# Substitutions in a nanobody against a bacterial DUF493 protein

The target was a bacterial DUF493 domain-containing protein.

Target sequence: MSDDLLLRLKEKLDEHHSFPCPYTFKFIVPLAKFAEMVELLKGFKFTTRESRTGKYISFTAELHMESSERVISIYRAAASIEGLIAL

Starting nanobody sequence: EVQLLESGGGEVQPGGSLRLSCAASGFISGYGLESWYRQAPGKQREWVSTIKSSGRTFYAESVKGRFTISRDNAKNTLYLQMSSLRAEDTAVYYCAKLSRRRGGSSRYYPLYWGQGTLVTVKP

Modelled complex:
Amino acid sequence: MSDDLLLRLKEKLDEHHSFPCPYTFKFIVPLAKFAEMVELLKGFKFTTRESRTGKYISFTAELHMESSERVISIYRAAASIEGLIAL
Amino acid sequence: EVQLLESGGGEVQPGGSLRLSCAASGFISGYGLESWYRQAPGKQREWVSTIKSSGRTFYAESVKGRFTISRDNAKNTLYLQMSSLRAEDTAVYYCAKLSRRRGGSSRYYPLYWGQGTLVTVKP
């Protein structure tokens, strides 16, 4: 995920949210990357759902976010996980 | 509190076999994931295999057909049967357990790691 894409996302977040607010992240990762995803979400509440084949796991995390910049920092960290899809 | 302890590592000739064990203490939800990872010197930790509470198993391509993951629920123990070992299998092997909380408003999923056990496949 490029820095330009993240800046555009930040602008949309500031337009559509009043921070601090609840925010929901949805990520899909290959099974091989579940530990990295769990470590990224350490300290946050999340649920998981497995794909029908079991090769992918989706994570849904509900977090209170102080700012759009905090949201972006999580997306930036998530982008380092190979094969991750952010929804 | 869950604590994980690996054992069964050692030195083996190419083509040989080892069985790794990972004993877990405490209650572990039946909805969790149990996995083996390994880390060779100078490399990043890589995923090896996962067994789900359903009994379904998954393997990294590099170990398919040679490694078998299994679990004994009565002993609360995870196993990795390794056969046809190769030099590239030399690594510290770690077990990892993702525990899933049942019900309630909190869904925190602690990830537990063992201390690791060394497997050396001699040239």
């Amino acid at each position: 995920m490029s820095d330009d894409l993240l800046l555009r996302l930040k602008e949309k977040l500031d337009e559509h949210h009043s921070f601090p607010c609840p925010y929901t992240f949805k990520f899909i990762v290959p099974l091989a990357k579940f530990a990295e995803m769990v470590e990224l979400l350490k300290g946050f509440k999340f649920t998981t759902r497995e794909s029908r084949t079991g090769k992918y796991i989706s994570f849904t995390a509900e977090l209170h976010m102080e700012s759009s910049e905090r949201v972006i920092s999580i997306y930036r960290a998530a982008a380092s996980i190979e094969g991750l899809i952010a929804l | 509190e869950v604590q994980l302890l690996e054992s069964g590592g050692g030195e083996v000739q190419p083509g040989g076999s080892l069985r790794l064990s990972c004993a877990a203490s405490g209650f572990i939800s039946g909805y969790g994931l149990e996995s083996w990872y390994r880390q060779a010197p100078g490399k990043q930790r890589e995923w090896v295999s996962t067994i789900k509470s359903s009994g379904r198993t998954f393997y990294a391509e590099s170990v398919k057909g040679r490694f078998t993951i299994s679990r004994d629920n009565a002993k609360n123990t995870l196993y990795l049967q390794m056969s046809s070992l190769r030099a590239e299998d030399t690594a510290v092997y770690y077990c990892a357990k993702l525990s899933r909380r049942r019900g309630g408003s909190s869904r925190y999923y602690p990830l537990y790691w063992g201390q690791g056990t060394l497997v050396t496949v001699k040239p």

All structures and binding outcomes here were predicted by computer rather than measured.

## 1. T50->R and S106->D

The predicted interaction suffered when the binder took T50->R in CDR2 and S106->D in CDR3. T50 had rested against target L31, while S106 only grazed target K45. The mutant could not be placed reliably on the target, and neither substitution could be blamed alone. The starting sequence remained the working design.

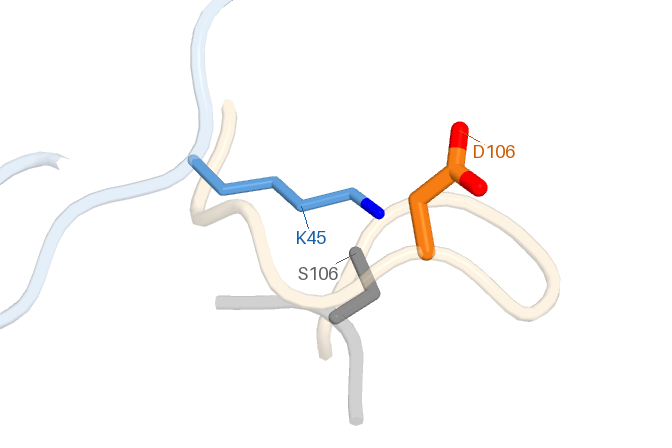
S106->D beside target K45, with the old side chain gray, the new one orange and the target blue. Each close-up shows one of several predicted models, with close polar atoms joined by dashes; the text counts only contacts that most of the models share.

## 2. R56->N

The R56->N mutant's modelled grip was no tighter or looser than before. In CDR2, R56 had hydrogen-bonded to the backbone of target T53, whereas asparagine found no lasting partner. Binder W47 also lost touch with target L31. Both contacts seemed dispensable, and the substitution was set aside.

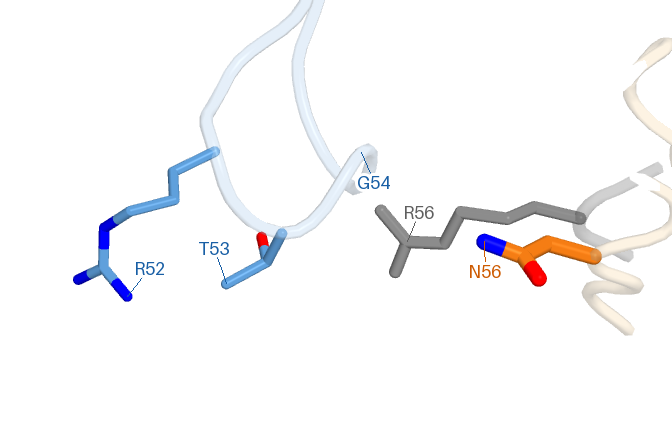
R56->N near target R52, T53 and G54.

## 3. R100->T

Following R100->T in CDR3, the binder was expected to hold the target about as tightly as the working design, which was retained. Arginine had only brushed target T48, so little was lost when threonine made no persistent contact.

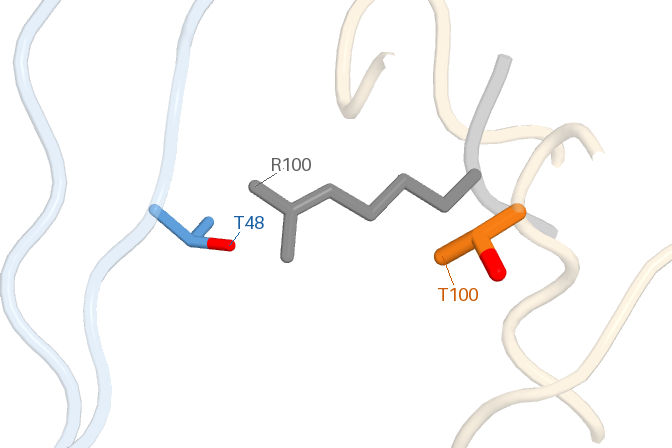
R100->T near target T48.

## 4. F58->T

With F58->T in CDR2, the binder was predicted to underperform the working design. Phenylalanine had lain against target L31 and G54, and the mutant had no dependable binding position. A small polar side chain probably could not replace the ring's packing in this setting. F58 stayed.

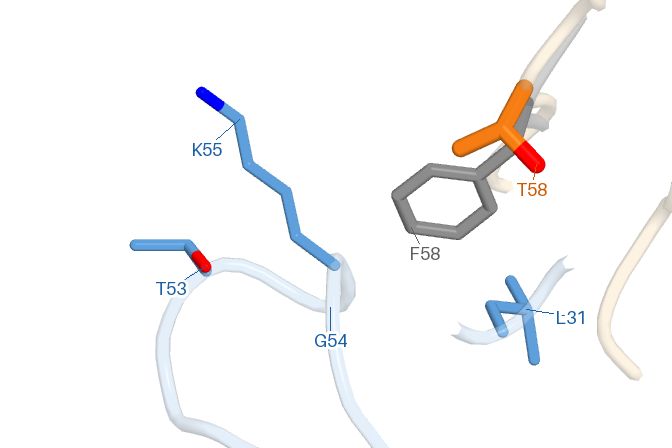
F58->T with target L31, T53, G54 and K55.

## 5. K52->F and F58->N

The computed binding verdict on K52->F with F58->N, both in CDR2, was steady. K52 had formed a salt bridge with target E50 and a hydrogen bond to the backbone of target G54. F52 instead leaned on target L31, E50 and G54, while N58 touched L31 and took over the bond to G54.

Binder R56 rearranged and gained a salt bridge to target E50, while binder W113 lost its hydrogen bond to target E39. The new ring may have compensated for the one removed, but the pair was not carried forward.

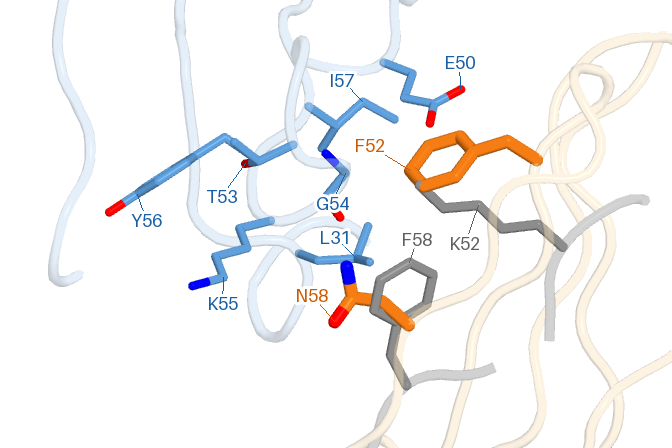
K52->F and F58->N among target residues including L31, E50 and G54.

## 6. R100->A

The modelled interaction was essentially unaffected by R100->A. The faint contact with target T48 disappeared, and binder K52 came against target L31. As with threonine, the result suggested that arginine contributed little at this stage. The working design stood.

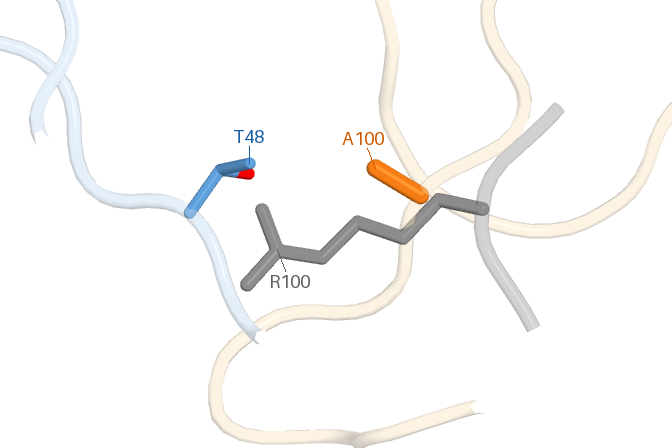
R100->A near target T48.

## 7. S35->M and F58->Q

The mutant combining S35->M in CDR1 with F58->Q had a looser predicted grip and was discarded. S35 had contacted target F34, and F58 had covered target L31 and G54. No trustworthy complex emerged, so crowding by methionine and loss of the ring both remained possible causes.

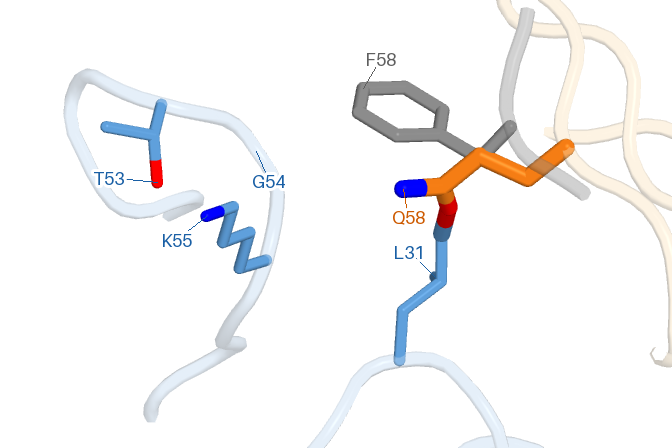
F58->Q with target L31, T53, G54 and K55.

## 8. S105->R

Following S105->R, predicted binding was about as tight as before. Neither serine nor arginine engaged the target consistently from this CDR3 position, so the added charge apparently had no partner. Serine was kept.

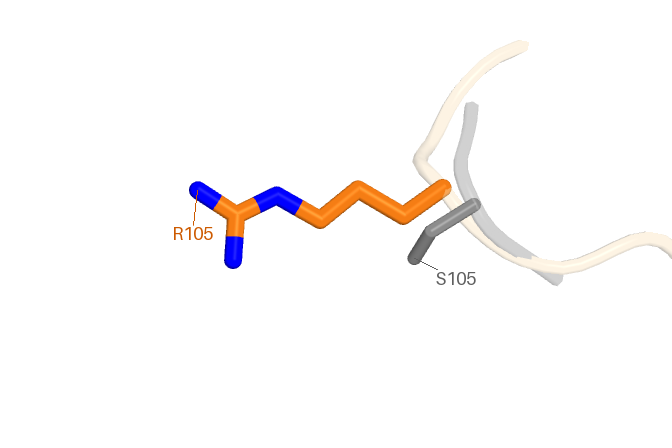
S105->R, with no target residue close enough to draw.

## 9. Y31->I

With Y31->I in CDR1, the binder was computed to match the working design. Neither side chain held a stable contact with the target. Binder S106 settled against target K45 without evident benefit, and the substitution was not adopted.

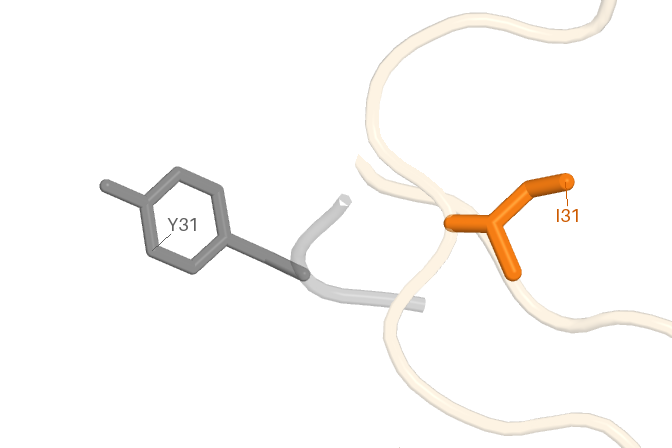
Y31->I, with the old binder laid onto the new pose and no target residue close enough to draw.

## 10. F58->N and S106->T

Predicted binding worsened with F58->N and S106->T, and the pair was dropped. F58 had met target L31 and G54, S106 had skimmed target K45, and the mutant's placement was uncertain. N58 had been tolerated alongside F52, hinting that it needed that neighbouring ring, although S106->T could also have contributed.

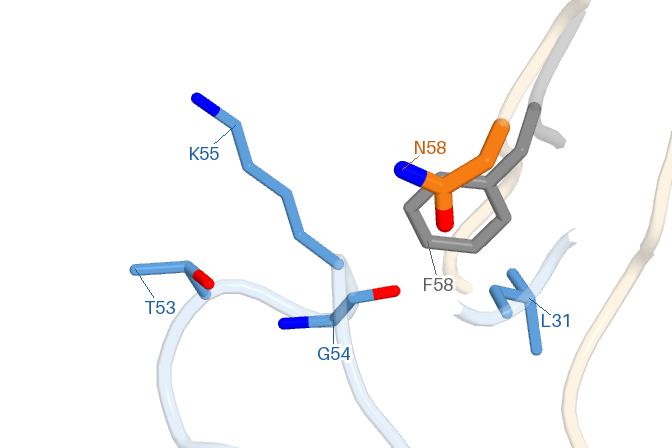
F58->N with target L31, T53, G54 and K55.

## 11. F58->M

The computed interaction suffered with F58->M. The ring's contacts with target L31 and G54 gave way to no well-defined complex. Because methionine is nonpolar too, hydrophobicity alone seemed insufficient in this background, and a flat, rigid shape may have mattered. F58 was retained.

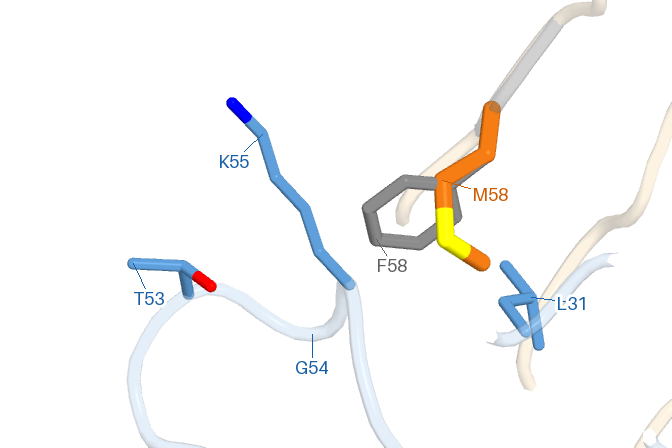
F58->M laid onto the earlier design's pose, with target L31, T53, G54 and K55.

## 12. L98->K

The L98->K mutant's predicted grip was looser than before. This CDR3 leucine had nestled against F34 and V38 on a target helix, and with lysine the binder found no convincing position. A charge was probably costly beside these nonpolar side chains, so leucine stayed.

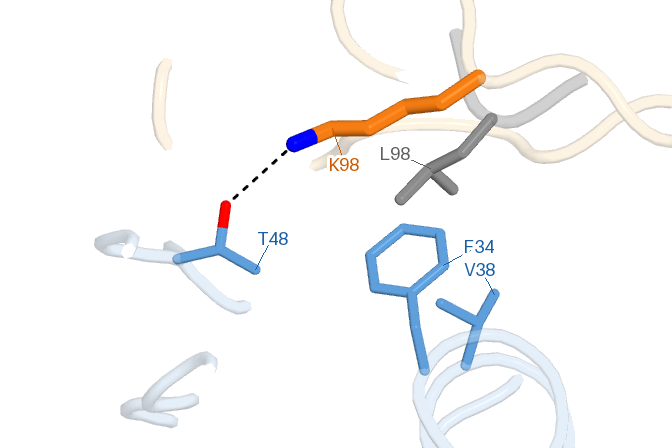
L98->K with target F34, V38 and T48.

## 13. F58->T and Y109->V

Following F58->T and the CDR3 substitution Y109->V, the binder was expected to bind less tightly. F58 had contacted target L31 and G54, and Y109 target F46. The mutant could not be positioned with confidence and was rejected. Since F58->T had been unfavorable alone, the result revealed little about valine.

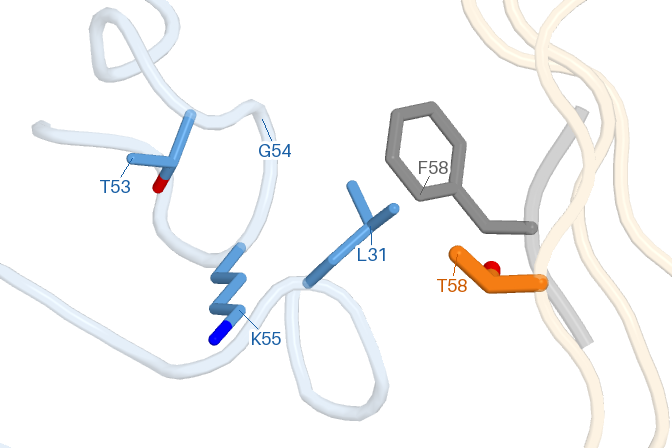
F58->T with target L31, T53, G54 and K55.

## 14. P110->K

With P110->K in CDR3, the binder was predicted to outbind the working design. Neither proline nor lysine made sustained contact with the target, so the contacts did not explain the gain. This mutant became the working design.

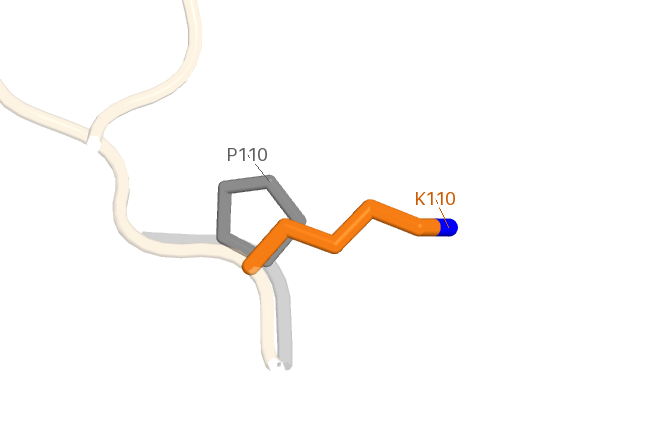
P110->K, with no target residue close enough to draw.

## 15. Y109->D

The computed verdict on Y109->D was greatly improved binding. Tyrosine had simply rested on target F46. Aspartate made a backbone-to-backbone hydrogen bond with F46, lay against target F46 and T47, and hydrogen-bonded to both the backbone and side chain of target T48. Binder Y31 and R100 also gained hydrogen bonds to T48.

In exchange, binder R107 gave up its backbone bond to target F46 and its contact with T47, and binder L98 left target V38. The short, hydrogen-bond-accepting aspartate probably let this part of CDR3 fit closely along the target strand. It joined K110 in the working design.

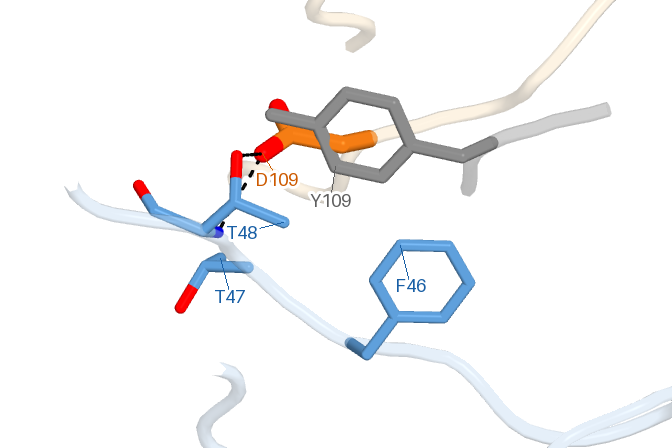
Y109->D with target F46, T47 and T48.

## 16. K52->F and R56->T

The predicted interaction benefited from K52->F with R56->T. K52 had touched target L31, E50 and G54, with a salt bridge to E50 and a hydrogen bond to the G54 backbone. F52 sat against target L31, E50 and S51. R56 had bonded to the backbone of target R52 and T53, whereas T56 had no lasting contact.

Binder S53 gained hydrogen bonds to target E50, and the backbone of binder Y59 bonded to target K55, although binder L111 left target A35. These new bonds may have offset the lost salt bridge. Neither substitution could be credited alone, and both entered the working design.

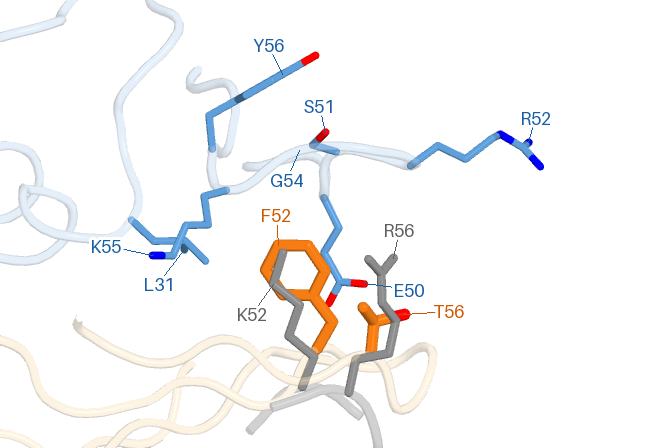
K52->F and R56->T among target residues including L31, E50, S51 and R52.

## 17. F58->Q

The F58->Q mutant's modelled grip was about the same as before. F58 had contacted target L31, G54 and K55, while glutamine kept L31 and G54 and hydrogen-bonded to the backbone of target T53. Binder F52 reached target G54, binder S54 replaced S53 in bonding to target E50, and binder Y59 lost its bond to K55.

As in mutant 5, losing the ring was tolerated with F52 present, though the other adopted substitutions might also have helped. The working design kept F58.

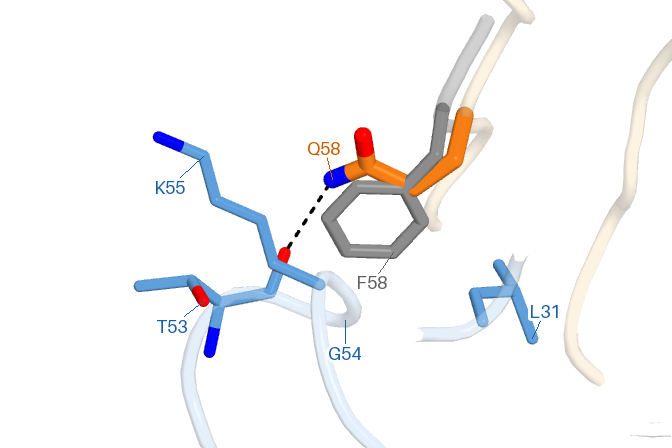
F58->Q with target L31, T53, G54 and K55.

## 18. D109->Y

Following the reversion D109->Y, the binder was predicted to bind far less tightly. Tyrosine still touched target F46 and T47 but lacked aspartate's hydrogen bonds to F46 and T48. The binder shifted, separating its S53 from target E50 and its F58 from target K55. New packing against target F34 and V38 did not compensate, which suggested that the bonds from D109 anchored the whole arrangement. Aspartate stayed.

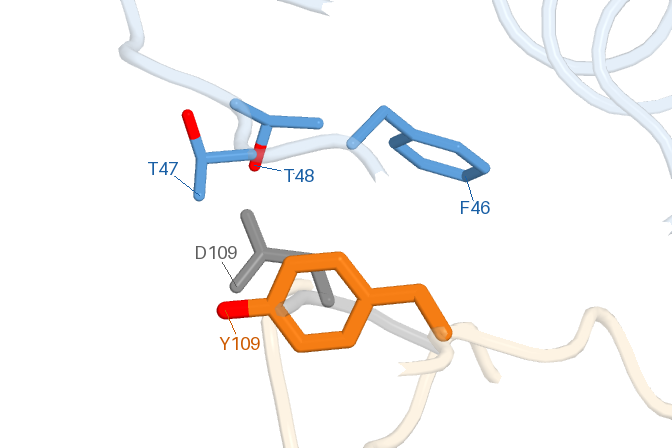
D109->Y with target F46, T47 and T48.

## 19. F52->Y and Y108->W

With F52->Y and Y108->W in place, the binder was predicted to match the working design. Y52 kept target L31 and E50 but exchanged S51 for G54, hydrogen-bonding to its backbone. In CDR3, W108 lay against target K45 as tyrosine had. The aromatic exchanges seemed to preserve similar packing and were not adopted.

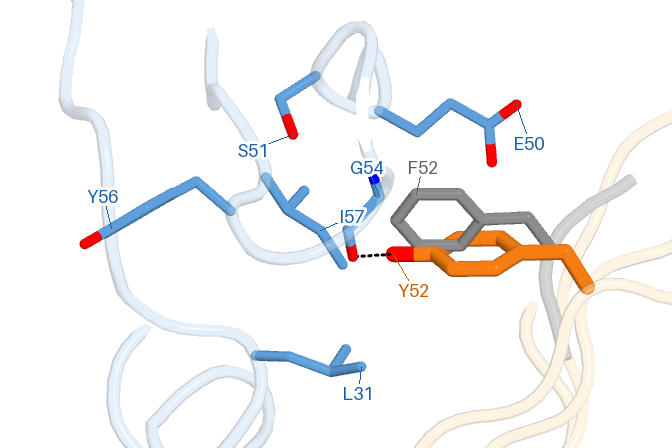
F52->Y among target residues including L31, E50, S51 and G54.

## The final design and what the target favored

The best design carried K52->F, R56->T, Y109->D and P110->K. It was predicted to bind far better than the starting nanobody, through a confidently modelled interface.

Final sequence: EVQLLESGGGEVQPGGSLRLSCAASGFISGYGLESWYRQAPGKQREWVSTIFSSGTTFYAESVKGRFTISRDNAKNTLYLQMSSLRAEDTAVYYCAKLSRRRGGSSRYDKLYWGQGTLVTVKP

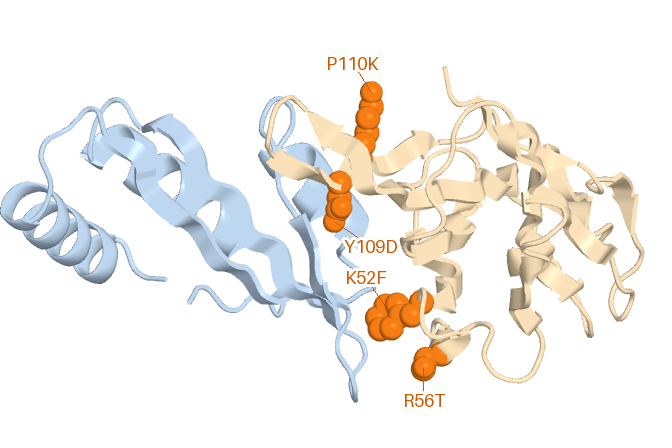
The whole final complex, with the target pale blue, the binder pale orange and side chains that differ from the start as orange spheres.

Above all, the predictions favored aspartate at binder position 109, hydrogen-bonded along target F46 to T48. They also preferred lysine to proline at 110, for reasons the contacts left open. Nonpolar and aromatic binder residues L33, Y37, L98, L111 and W113 covered the target helix at F34, A35 and V38, although only L98 among them was varied.

Around target L31 and E50, the predictions favored phenylalanine at binder position 52 together with threonine at 56. Binder W47, T50 and F58 completed the packing around L31, while binder S53 supplied hydrogen bonds to E50. Substitutions at binder positions 31, 100 and 105 made little difference when tried.

The changes to avoid, according to the predictions, were a return to tyrosine at 109, lysine at 98, and removal of the ring at 58 while position 52 was still lysine.